Designing a minibinder against bis(5'-adenosyl)-triphosphatase

The most distinctive residue at this site is an arginine on one of the target's helices, where the starting binder surrounds it with acidic side chains. The target is a fungal bis(5'-adenosyl)-triphosphatase from saccharomyceta, and the binder has 64 residues. All structures here are predictions, and every effect on binding is computed from them rather than measured.

Target sequence: MAAGAQVLKRPVYFGSFLVTSQVFYSTAYSFALVNLKPLLPGHVLVCPNRVVPRLKDLSTDEVTDLFLTVQKVSKVTEKIYKADSLNIAMQDGIAAGQSVPHVHIHIIPRHFQDLPQEDQIYTMLESQDGDLGRNYLEAQHPAVTENGARPKFPTVHPDAERKPRSEETMAEEAKWLAGCMGEGEEGKGRL

Starting binder: NISGMTKKEKEEAKEEIEERLEILYDIRDELKEAGNTEENREKIEEVTLSAWALQDILFELQQQ

The predicted pose of the binder on its target:
Amino acid sequence: MAAGAQVLKRPVYFGSFLVTSQVFYSTAYSFALVNLKPLLPGHVLVCPNRVVPRLKDLSTDEVTDLFLTVQKVSKVTEKIYKADSLNIAMQDGIAAGQSVPHVHIHIIPRHFQDLPQEDQIYTMLESQDGDLGRNYLEAQHPAVTENGARPKFPTVHPDAERKPRSEETMAEEAKWLAGCMGEGEEGKGRL
Amino acid sequence: NISGMTKKEKEEAKEEIEERLEILYDIRDELKEAGNTEENREKIEEVTLSAWALQDILFELQQQ
């Protein structure tokens, strides 16, 4: 019973952000999670379990497992989102636009003509919509302002047409994707 | 001295850190728009690392 009582799901962190309910697949070294603010439908992330900022800091086992996990997640997401192709991208370092100090690989399902220009996805990754660190911070710590004190106002716009998704929406997608990853598995029995 | 803080002190610290983070992210974004000079690249890195360090403190405060 003691071992069973310790089968608590351990918290999973993306950088400093708790994302346990977003995880839909994990291995000994890696996990995959749905996105707080997907750029396109099916945009997910794959990360090493260890919170490490740069690809070069991963061990051979970690990097091998990470990319095998990317391959497996890519196959499933391409199929279930009926994608024509995928963008698979990593911003390794601040100069490349890394917004969270944790290696993460984007998997973004693509369809012909889903954007005005095919390469616009890279601009979107660098935009406010792709800024995972700021988006998570704001989702957990919304700005407090009523009278426009110092920089409590968003600098621009009103065009927040893409809003962060609720935890409930993300958890539903994660549950659905977890089922897709384990196709045909119905071992509900837990001893 | 985080481990010795009262609940009120933690809330005040969180609010101050949130304000600082918004300022740092705004500065980072302004630097990105100002051009890709060597000086701006160095400032962007410094500001980003500062924001990440404050973010870690903020989340530690949330853990109570």
């Amino acid at each position: 019973m003691a071992a069973g009582a310790q089968v608590l799901k351990r918290p999973v962190y993306f950088g400093s952000f708790l994302v346990t309910s977003q995880v839909f697949y994990s291995t000994a070294y890696s996990f995959a999670l749905v996105n707080l603010k997907p750029l396109l439908p099916g945009h997910v992330l794959v990360c090493p379990n260890r919170v490490v900022p740069r690809l070069k800091d991963l061990s051979t086992d970690e990097v091998t497992d990470l990319f095998l996990t990317v391959q497996k997640v890519s196959k499933v997401t391409e199929k279930i989102y009926k994608a024509d192709s995928l963008n698979i991208a990593m911003q390794d370092g601040i100069a490349a636009g890394q917004s969270v100090p944790h290696v993460h690989i984007h998997i973004i399902p693509r369809h012909f003509q889903d954007l005005p220009q095919e390469d616009q996805i890279y601009t979107m990754l660098e935009s406010q919509d792709g800024d995972l660190g700021r988006n998570y911070l704001e989702a957990q710590h919304p700005a407090v302002t009523e009278n426009g004190a110092r920089p409590k106002f968003p600098t621009v716009h009103p065009d927040a047409e893409r809003k962060p998704r609720s935890e409930e929406t993300m958890a539903e997608e994660a549950k659905w994707l977890a089922g897709c990853m384990g196709e045909g598995e119905e071992g509900k029995g837990r001893l | 001295n985080i481990s010795g803080m009262t609940k009120k002190e933690k809330e005040e610290a969180k609010e101050e850190i949130e304000e600082r983070l918004e300022i740092l992210y705004d500065i980072r974004d302004e630097l990105k728009e100002a051009g890709n000079t060597e000086e701006n690249r160095e400032k962007i890195e410094e500001v980003t690392l500062s924001a990440w360090a404050l973010q870690d403190i903020l989340f530690e405060l949330q853990q109570q």

Initially, binder helix 1 pairs Glu22, Asp26 and Asp29 with that arginine, Arg134, and also meets target Asp131, Leu137 and His141. Binder helix 2 lies against target Ile94 and the loops carrying Ser16 and Pro101. Each round edits the running best and is compared with it.

1. E19R, on helix 1, is predicted to leave binding essentially unchanged. Neither the glutamate nor the arginine holds a lasting contact with the target, which probably explains why reversing the charge matters so little. The starting design remains the running best.

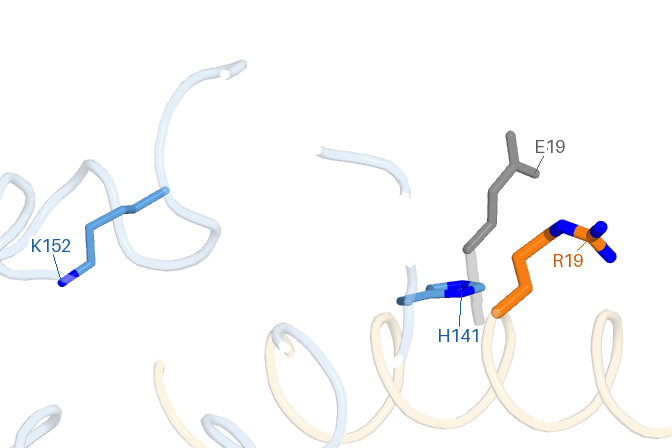
E19R near target His141 and Lys152, with the old side chain in gray, the new one in orange and target residues in blue. Dashes in these pictures mark polar contacts in a single prediction; the text counts only contacts that most of the models share.

2. Y25F, on helix 1, is predicted to stabilize the complex. Without its hydroxyl, the ring still rests on target Arg134 and Leu137 and now meets Gly133 too. Elsewhere, binder Glu22 reaches target Leu137, and binder Gln55 gains a hydrogen bond to the backbone of target Ser99. A plain ring may suit this stretch of helix because there is no hydroxyl to pull away from water. The edit is kept.

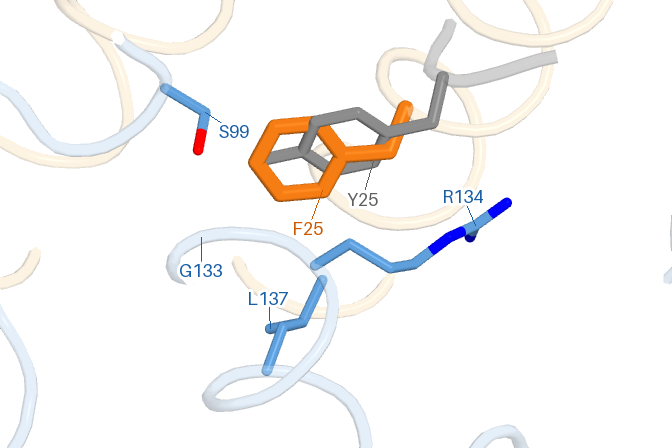
Y25F beside target Ser99, Gly133, Arg134 and Leu137.

3. D26N and R28W, both on helix 1, are computed to be strongly unfavorable. Beforehand, binder Asp26 forms a salt bridge with target Arg134, and binder Arg28 forms one with target Asp131. Afterward, the binder cannot be placed reliably, so the new contacts are unknown. Removing those charges while adding a bulky indole is a plausible cause, but the edits cannot be judged separately. Both are dropped.

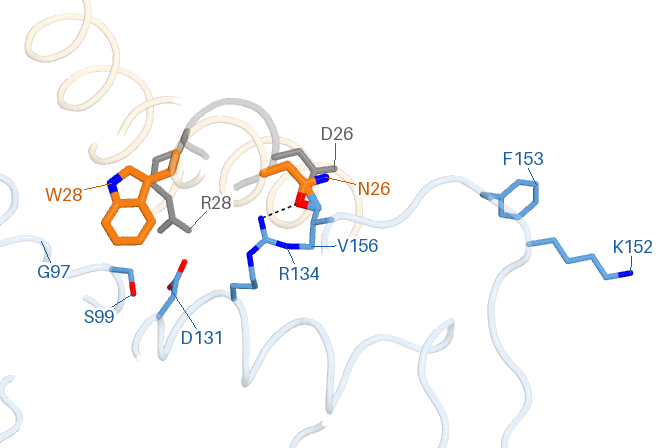
R28W and D26N with target Asp131, Arg134 and Phe153.

4. E22A on helix 1 and F59Y on helix 2 are predicted to boost binding. Binder Glu22 leans on target Leu137, whereas the much smaller alanine sits against target Arg150. At position 59, either ring touches target Tyr13, Ser16 and Val51. The alanine may let the Arg150 loop come closer, although the new hydroxyl could also contribute. Both edits carry forward.

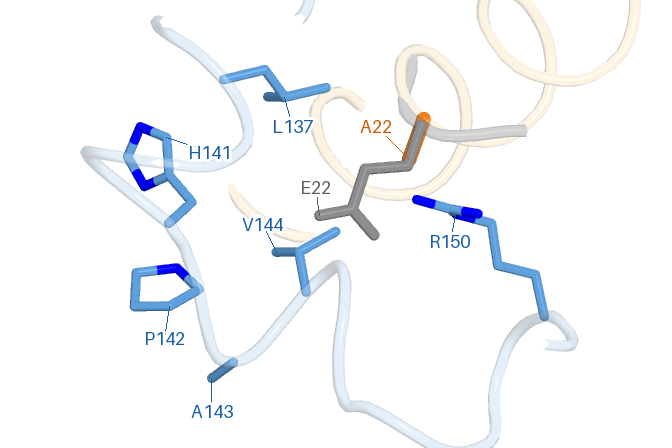
E22A among target Leu137, His141, Val144 and Arg150.

5. E18I and E19Y on helix 1, with E45Y and Q62H on helix 2, are computed to be favorable. Binder Ile18 stays against target Leu137 and His141, giving up the glutamate's hydrogen bond to the histidine. Tyr19 lies on target Arg150, where the glutamate only grazed that region. Tyr45 retains contact with target Ile94. His62 keeps the contact with target Tyr13 and the hydrogen bond to the Ser16 backbone, and now also packs against that serine. Other contacts appear, including binder Ile27 with target Phe153. Trading charges for side chains that bury more easily may be the benefit, though no single edit can claim it. All four join the running best.

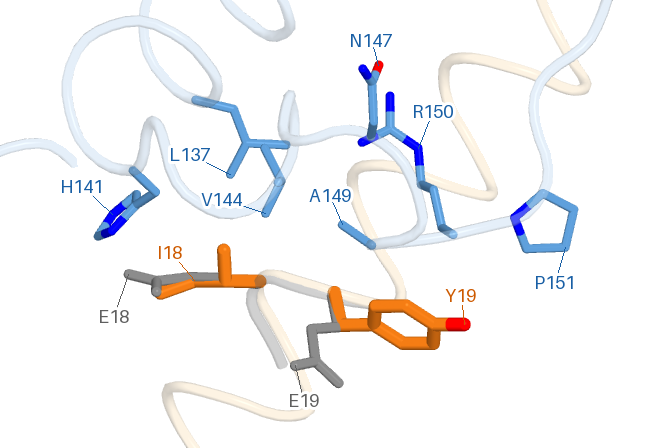
E18I and E19Y with target Leu137, His141, Val144 and Arg150.

6. A22E and F25Y, which restore two starting residues on helix 1, are predicted to destabilize the complex. Glu22 keeps target Val144 but exchanges Arg150 for Leu137. Tyr25 retains the ring's contacts and adds a hydrogen bond to the backbone of target Ser99, while binder Trp52 loses touch with target Arg54. The added bond apparently does not repay the cost of putting polar groups back into this patch. Ala22 and Phe25 stay.

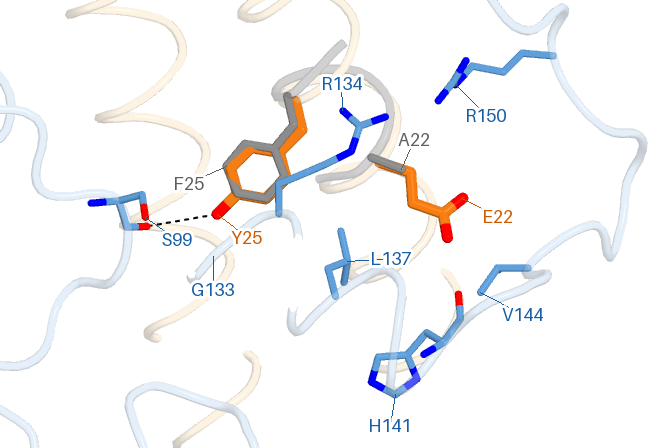
F25Y and A22E with target Ser99, Arg134, Leu137, Val144 and Arg150.

7. With I18R, Y19R and A22Y on helix 1 and H62N on helix 2, binding is predicted to diminish. Arg18 hydrogen-bonds to target His141, Arg19 lies against target Arg150, and Tyr22 bonds to the target backbone at Leu137, His141 and Ala143. Asn62 keeps its bond to target Ser16 but no longer packs there. Meanwhile, binder Asp26 loses a salt bridge to target Arg150, and binder Leu21 and Ile27 part from target Leu137 and Phe153, respectively. The larger side chains at 18 and 22 may displace existing packing. None of the edits is kept.

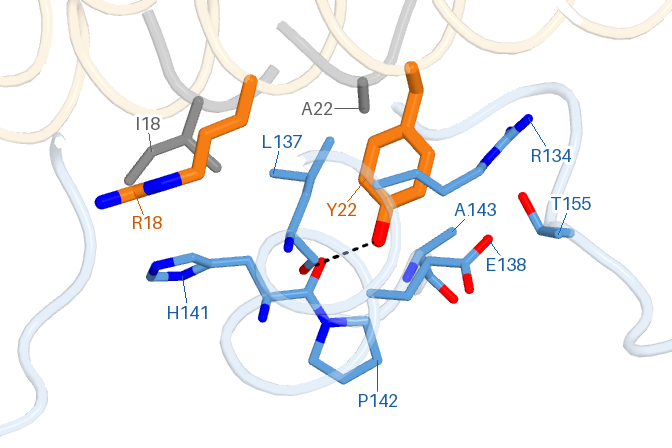
A22Y and I18R beside target Leu137, Glu138, His141 and Ala143.

8. I18L, D26N and E30Q on helix 1, plus W52Y on helix 2, are computed to be unfavorable. Binder Trp52 spans target Pro53, Arg54, Gly93, Ile94, Gln98 and Pro101. The smaller tyrosine loses the first three, though it gains Ser99, Val100 and another hydrogen bond to Gln98. Asn26 replaces salt bridges to target Arg134 and Arg150 with a hydrogen bond to Arg134, Gln30 leaves target Phe153, and Leu18 adds target Val144. Either the shorter ring or the lost charge pairing could be responsible. The running best is unchanged.

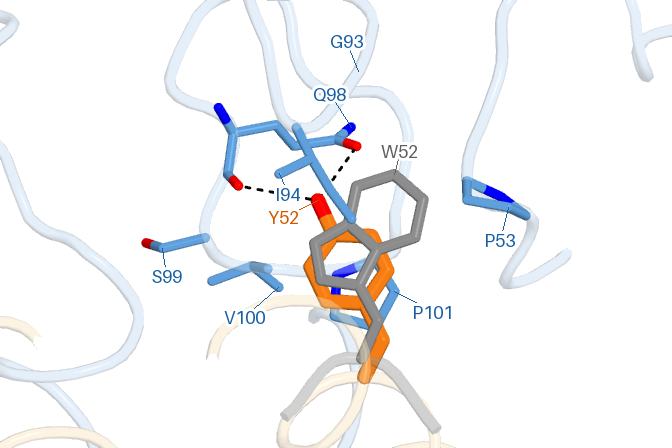
W52Y among target Pro53, Gly93, Ile94, Gln98 and Pro101.

9. L49E, on helix 2, is computed to be roughly neutral. Both side chains touch target Ile94. Glutamate can presumably offer its methylene groups to the isoleucine while leaving its charge in water. Leu49 is retained.

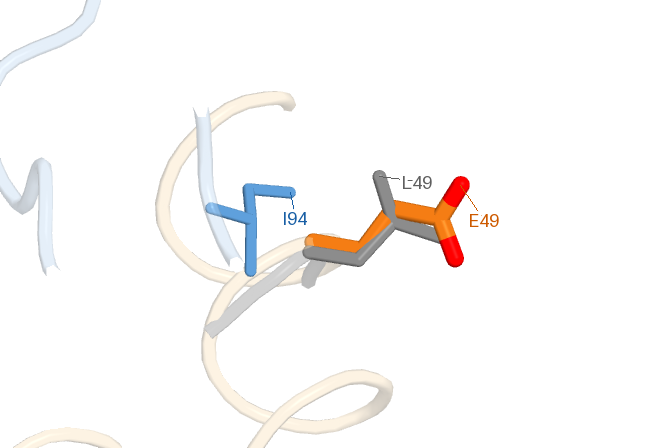
L49E next to target Ile94.

10. Y19F and I27V, on helix 1, make no clear difference to predicted binding. The ring at 19 moves from target Arg150 to Ala143, Val144 and Ala149, and the shorter Val27 still reaches target Phe153. One packing arrangement seems to substitute for another, and neither edit is adopted.

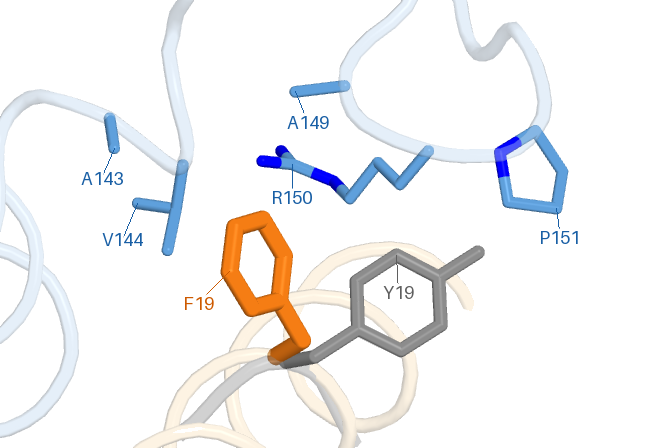
Y19F with target Ala143, Val144, Ala149 and Arg150.

11. Q55W and Y59M, on helix 2, are predicted to destabilize the complex severely. Trp55 touches target Phe17, Val100, Pro101 and Gly133 but lacks the glutamine's hydrogen bond to the Ser99 backbone. Met59 meets target Gly15 and Ser16, abandoning Tyr13 and Val51. On the other helix, binder Ile27 and Glu30 both lose target Phe153, suggesting a wider shift in the fit. Added bulk at 55, the missing ring at 59, or both could cause this. The pair is discarded.

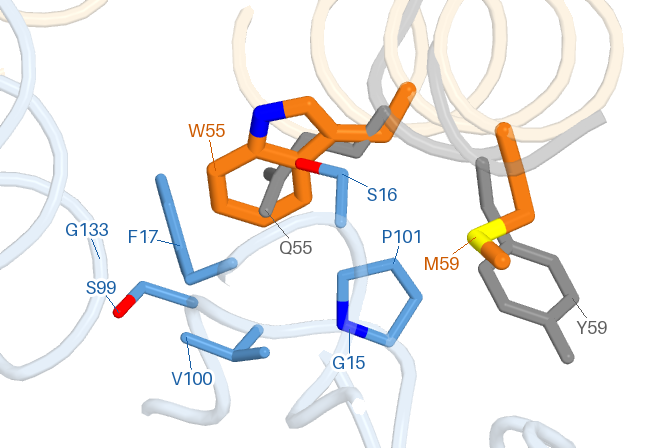
Q55W and Y59M with target Ser16, Phe17, Ser99 and Pro101.

12. D26T and E33K, on helix 1, leave the predicted stability about where it was. Thr26 gives up the salt bridges to target Arg134 and Arg150 and only brushes Phe153 and Pro154. Position 33 goes from skimming target Gln128 to having no consistent partner. Those bridges may be dispensable, or new contacts may compensate, such as a hydrogen bond from binder Lys32 to the backbone of target Glu126. Neither edit carries forward.

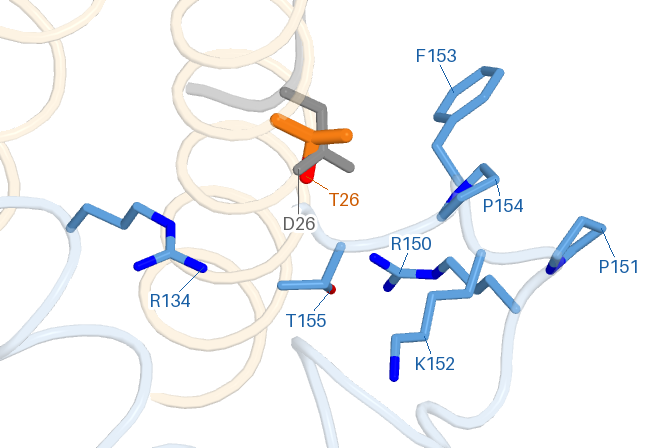
D26T near target Arg134, Arg150, Phe153 and Pro154.

13. D26E and D29A, on helix 1, are predicted to have little net effect. Glu26 holds the salt bridge to target Arg134, loses Arg150, touches Lys152 and approaches the like-charged Glu138. Ala29 exchanges its predecessor's bridge to Arg134 for simple packing, but also removes a negative charge near target Asp131. Binder Glu30 takes over the pairing with target Arg150, so gains and losses plausibly cancel. The running best stands.

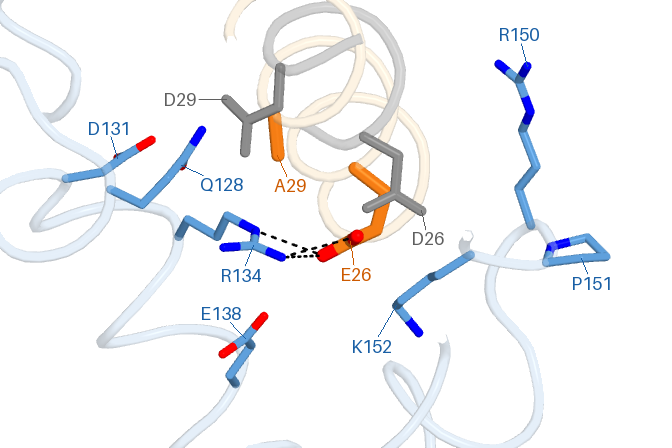
D26E and D29A with target Asp131, Arg134, Glu138, Arg150 and Lys152.

14. E30M on helix 1 and Q63R on helix 2 are computed to be neither favorable nor unfavorable. Binder Glu30 rests on target Phe153 and Gln63 just reaches target Tyr13, while neither replacement finds a regular partner. Both positions appear peripheral, and the original residues remain.

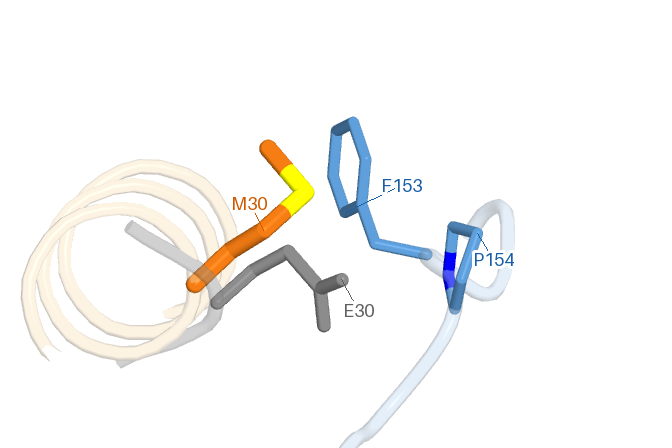
E30M near target Phe153 and Pro154.

15. E33F on helix 1, with W52E, Q55Y and Q63F on helix 2, is predicted to diminish binding sharply. Of the tryptophan's broad footprint, Glu52 retains only target Ile94. Tyr55 meets target Phe17 and Pro101 but loses the bond to the Ser99 backbone, and binder Tyr59 comes away from target Tyr13 and Ser16. Phe33 finds target His157, while Phe63 makes no lasting contact. The changes at 52 and 55 are the likeliest causes, in line with rounds 8 and 11, though neither is tested alone. All four are dropped.

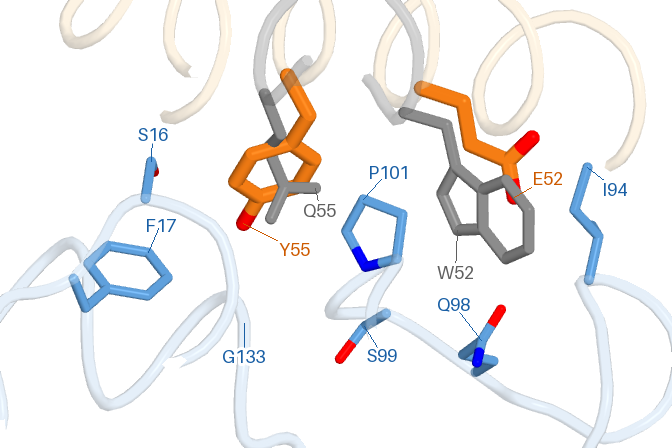
W52E and Q55Y with target Phe17, Ile94, Gln98, Ser99 and Pro101.

16. T48V and D56M, on helix 2, are predicted to stabilize the complex. Valine has nearly the shape of threonine and meets the same target Ile94, with a methyl in place of the hydroxyl. Asp56 hardly reaches target Pro101, whereas the longer methionine settles against both Pro101 and Val51. Each edit matches a nonpolar side chain to a nonpolar surface, which probably explains their joint benefit. Both are kept.

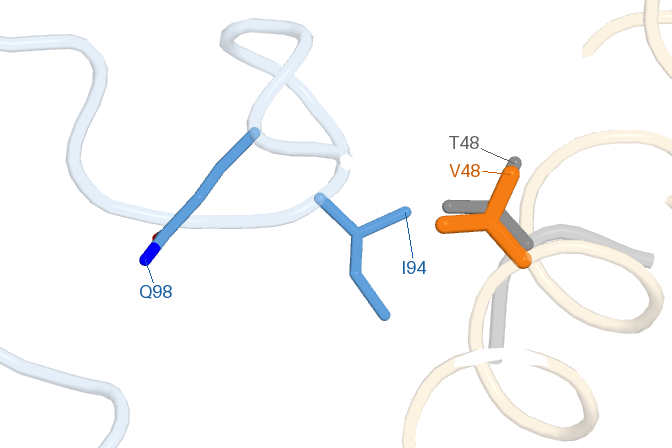
T48V beside target Ile94 and Gln98.

The design from round 16 is the best overall, and its predicted binding is far better than that of the start. It carries E18I, E19Y, E22A, Y25F, E45Y, T48V, D56M, F59Y and Q62H.

Final binder: NISGMTKKEKEEAKEEIIYRLAILFDIRDELKEAGNTEENREKIYEVVLSAWALQMILYELHQQ

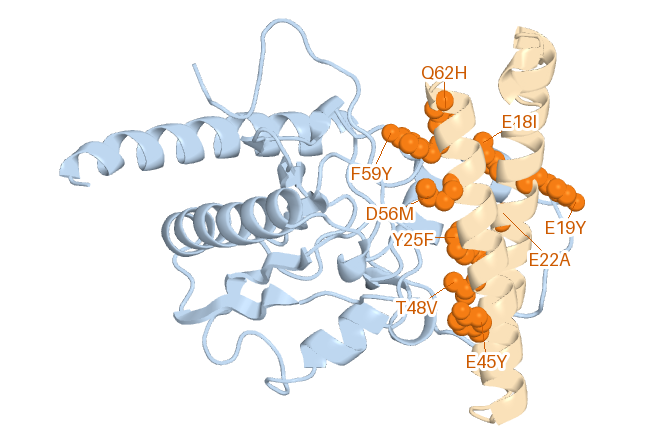
The whole final complex, with the target in pale blue, the binder in pale orange and side chains that differ from the start as orange spheres.

On binder helix 1, the predictions favor a largely nonpolar face toward target Gly133, Leu137, His141 and Val144. Phenylalanine at 25 is the only improvement isolated by a single edit. A small residue at 22, an aliphatic one at 18 and an aromatic one at 19 are supported as parts of combinations. Alongside them, the favored designs keep binder Arg28 opposite target Asp131 and an acid at 26 or 29 near target Arg134, although neither aspartate appears essential by itself.

On helix 2, they favor tryptophan at 52 to span the target's loops, glutamine at 55 to bond to the Ser99 backbone, and an aromatic ring at 59 against target Tyr13 and Val51. Nonpolar residues at 48 and 56 extend that surface, with binder Tyr45 and His62 at its ends. Binder positions 30, 33, 49 and 63 look more tolerant. The combinations to avoid, by these predictions, are those that shrink Trp52, put large rings at 22, 28 or 55, remove the ring at 59, or return polar groups to 22 and 25, even when new hydrogen bonds come with them.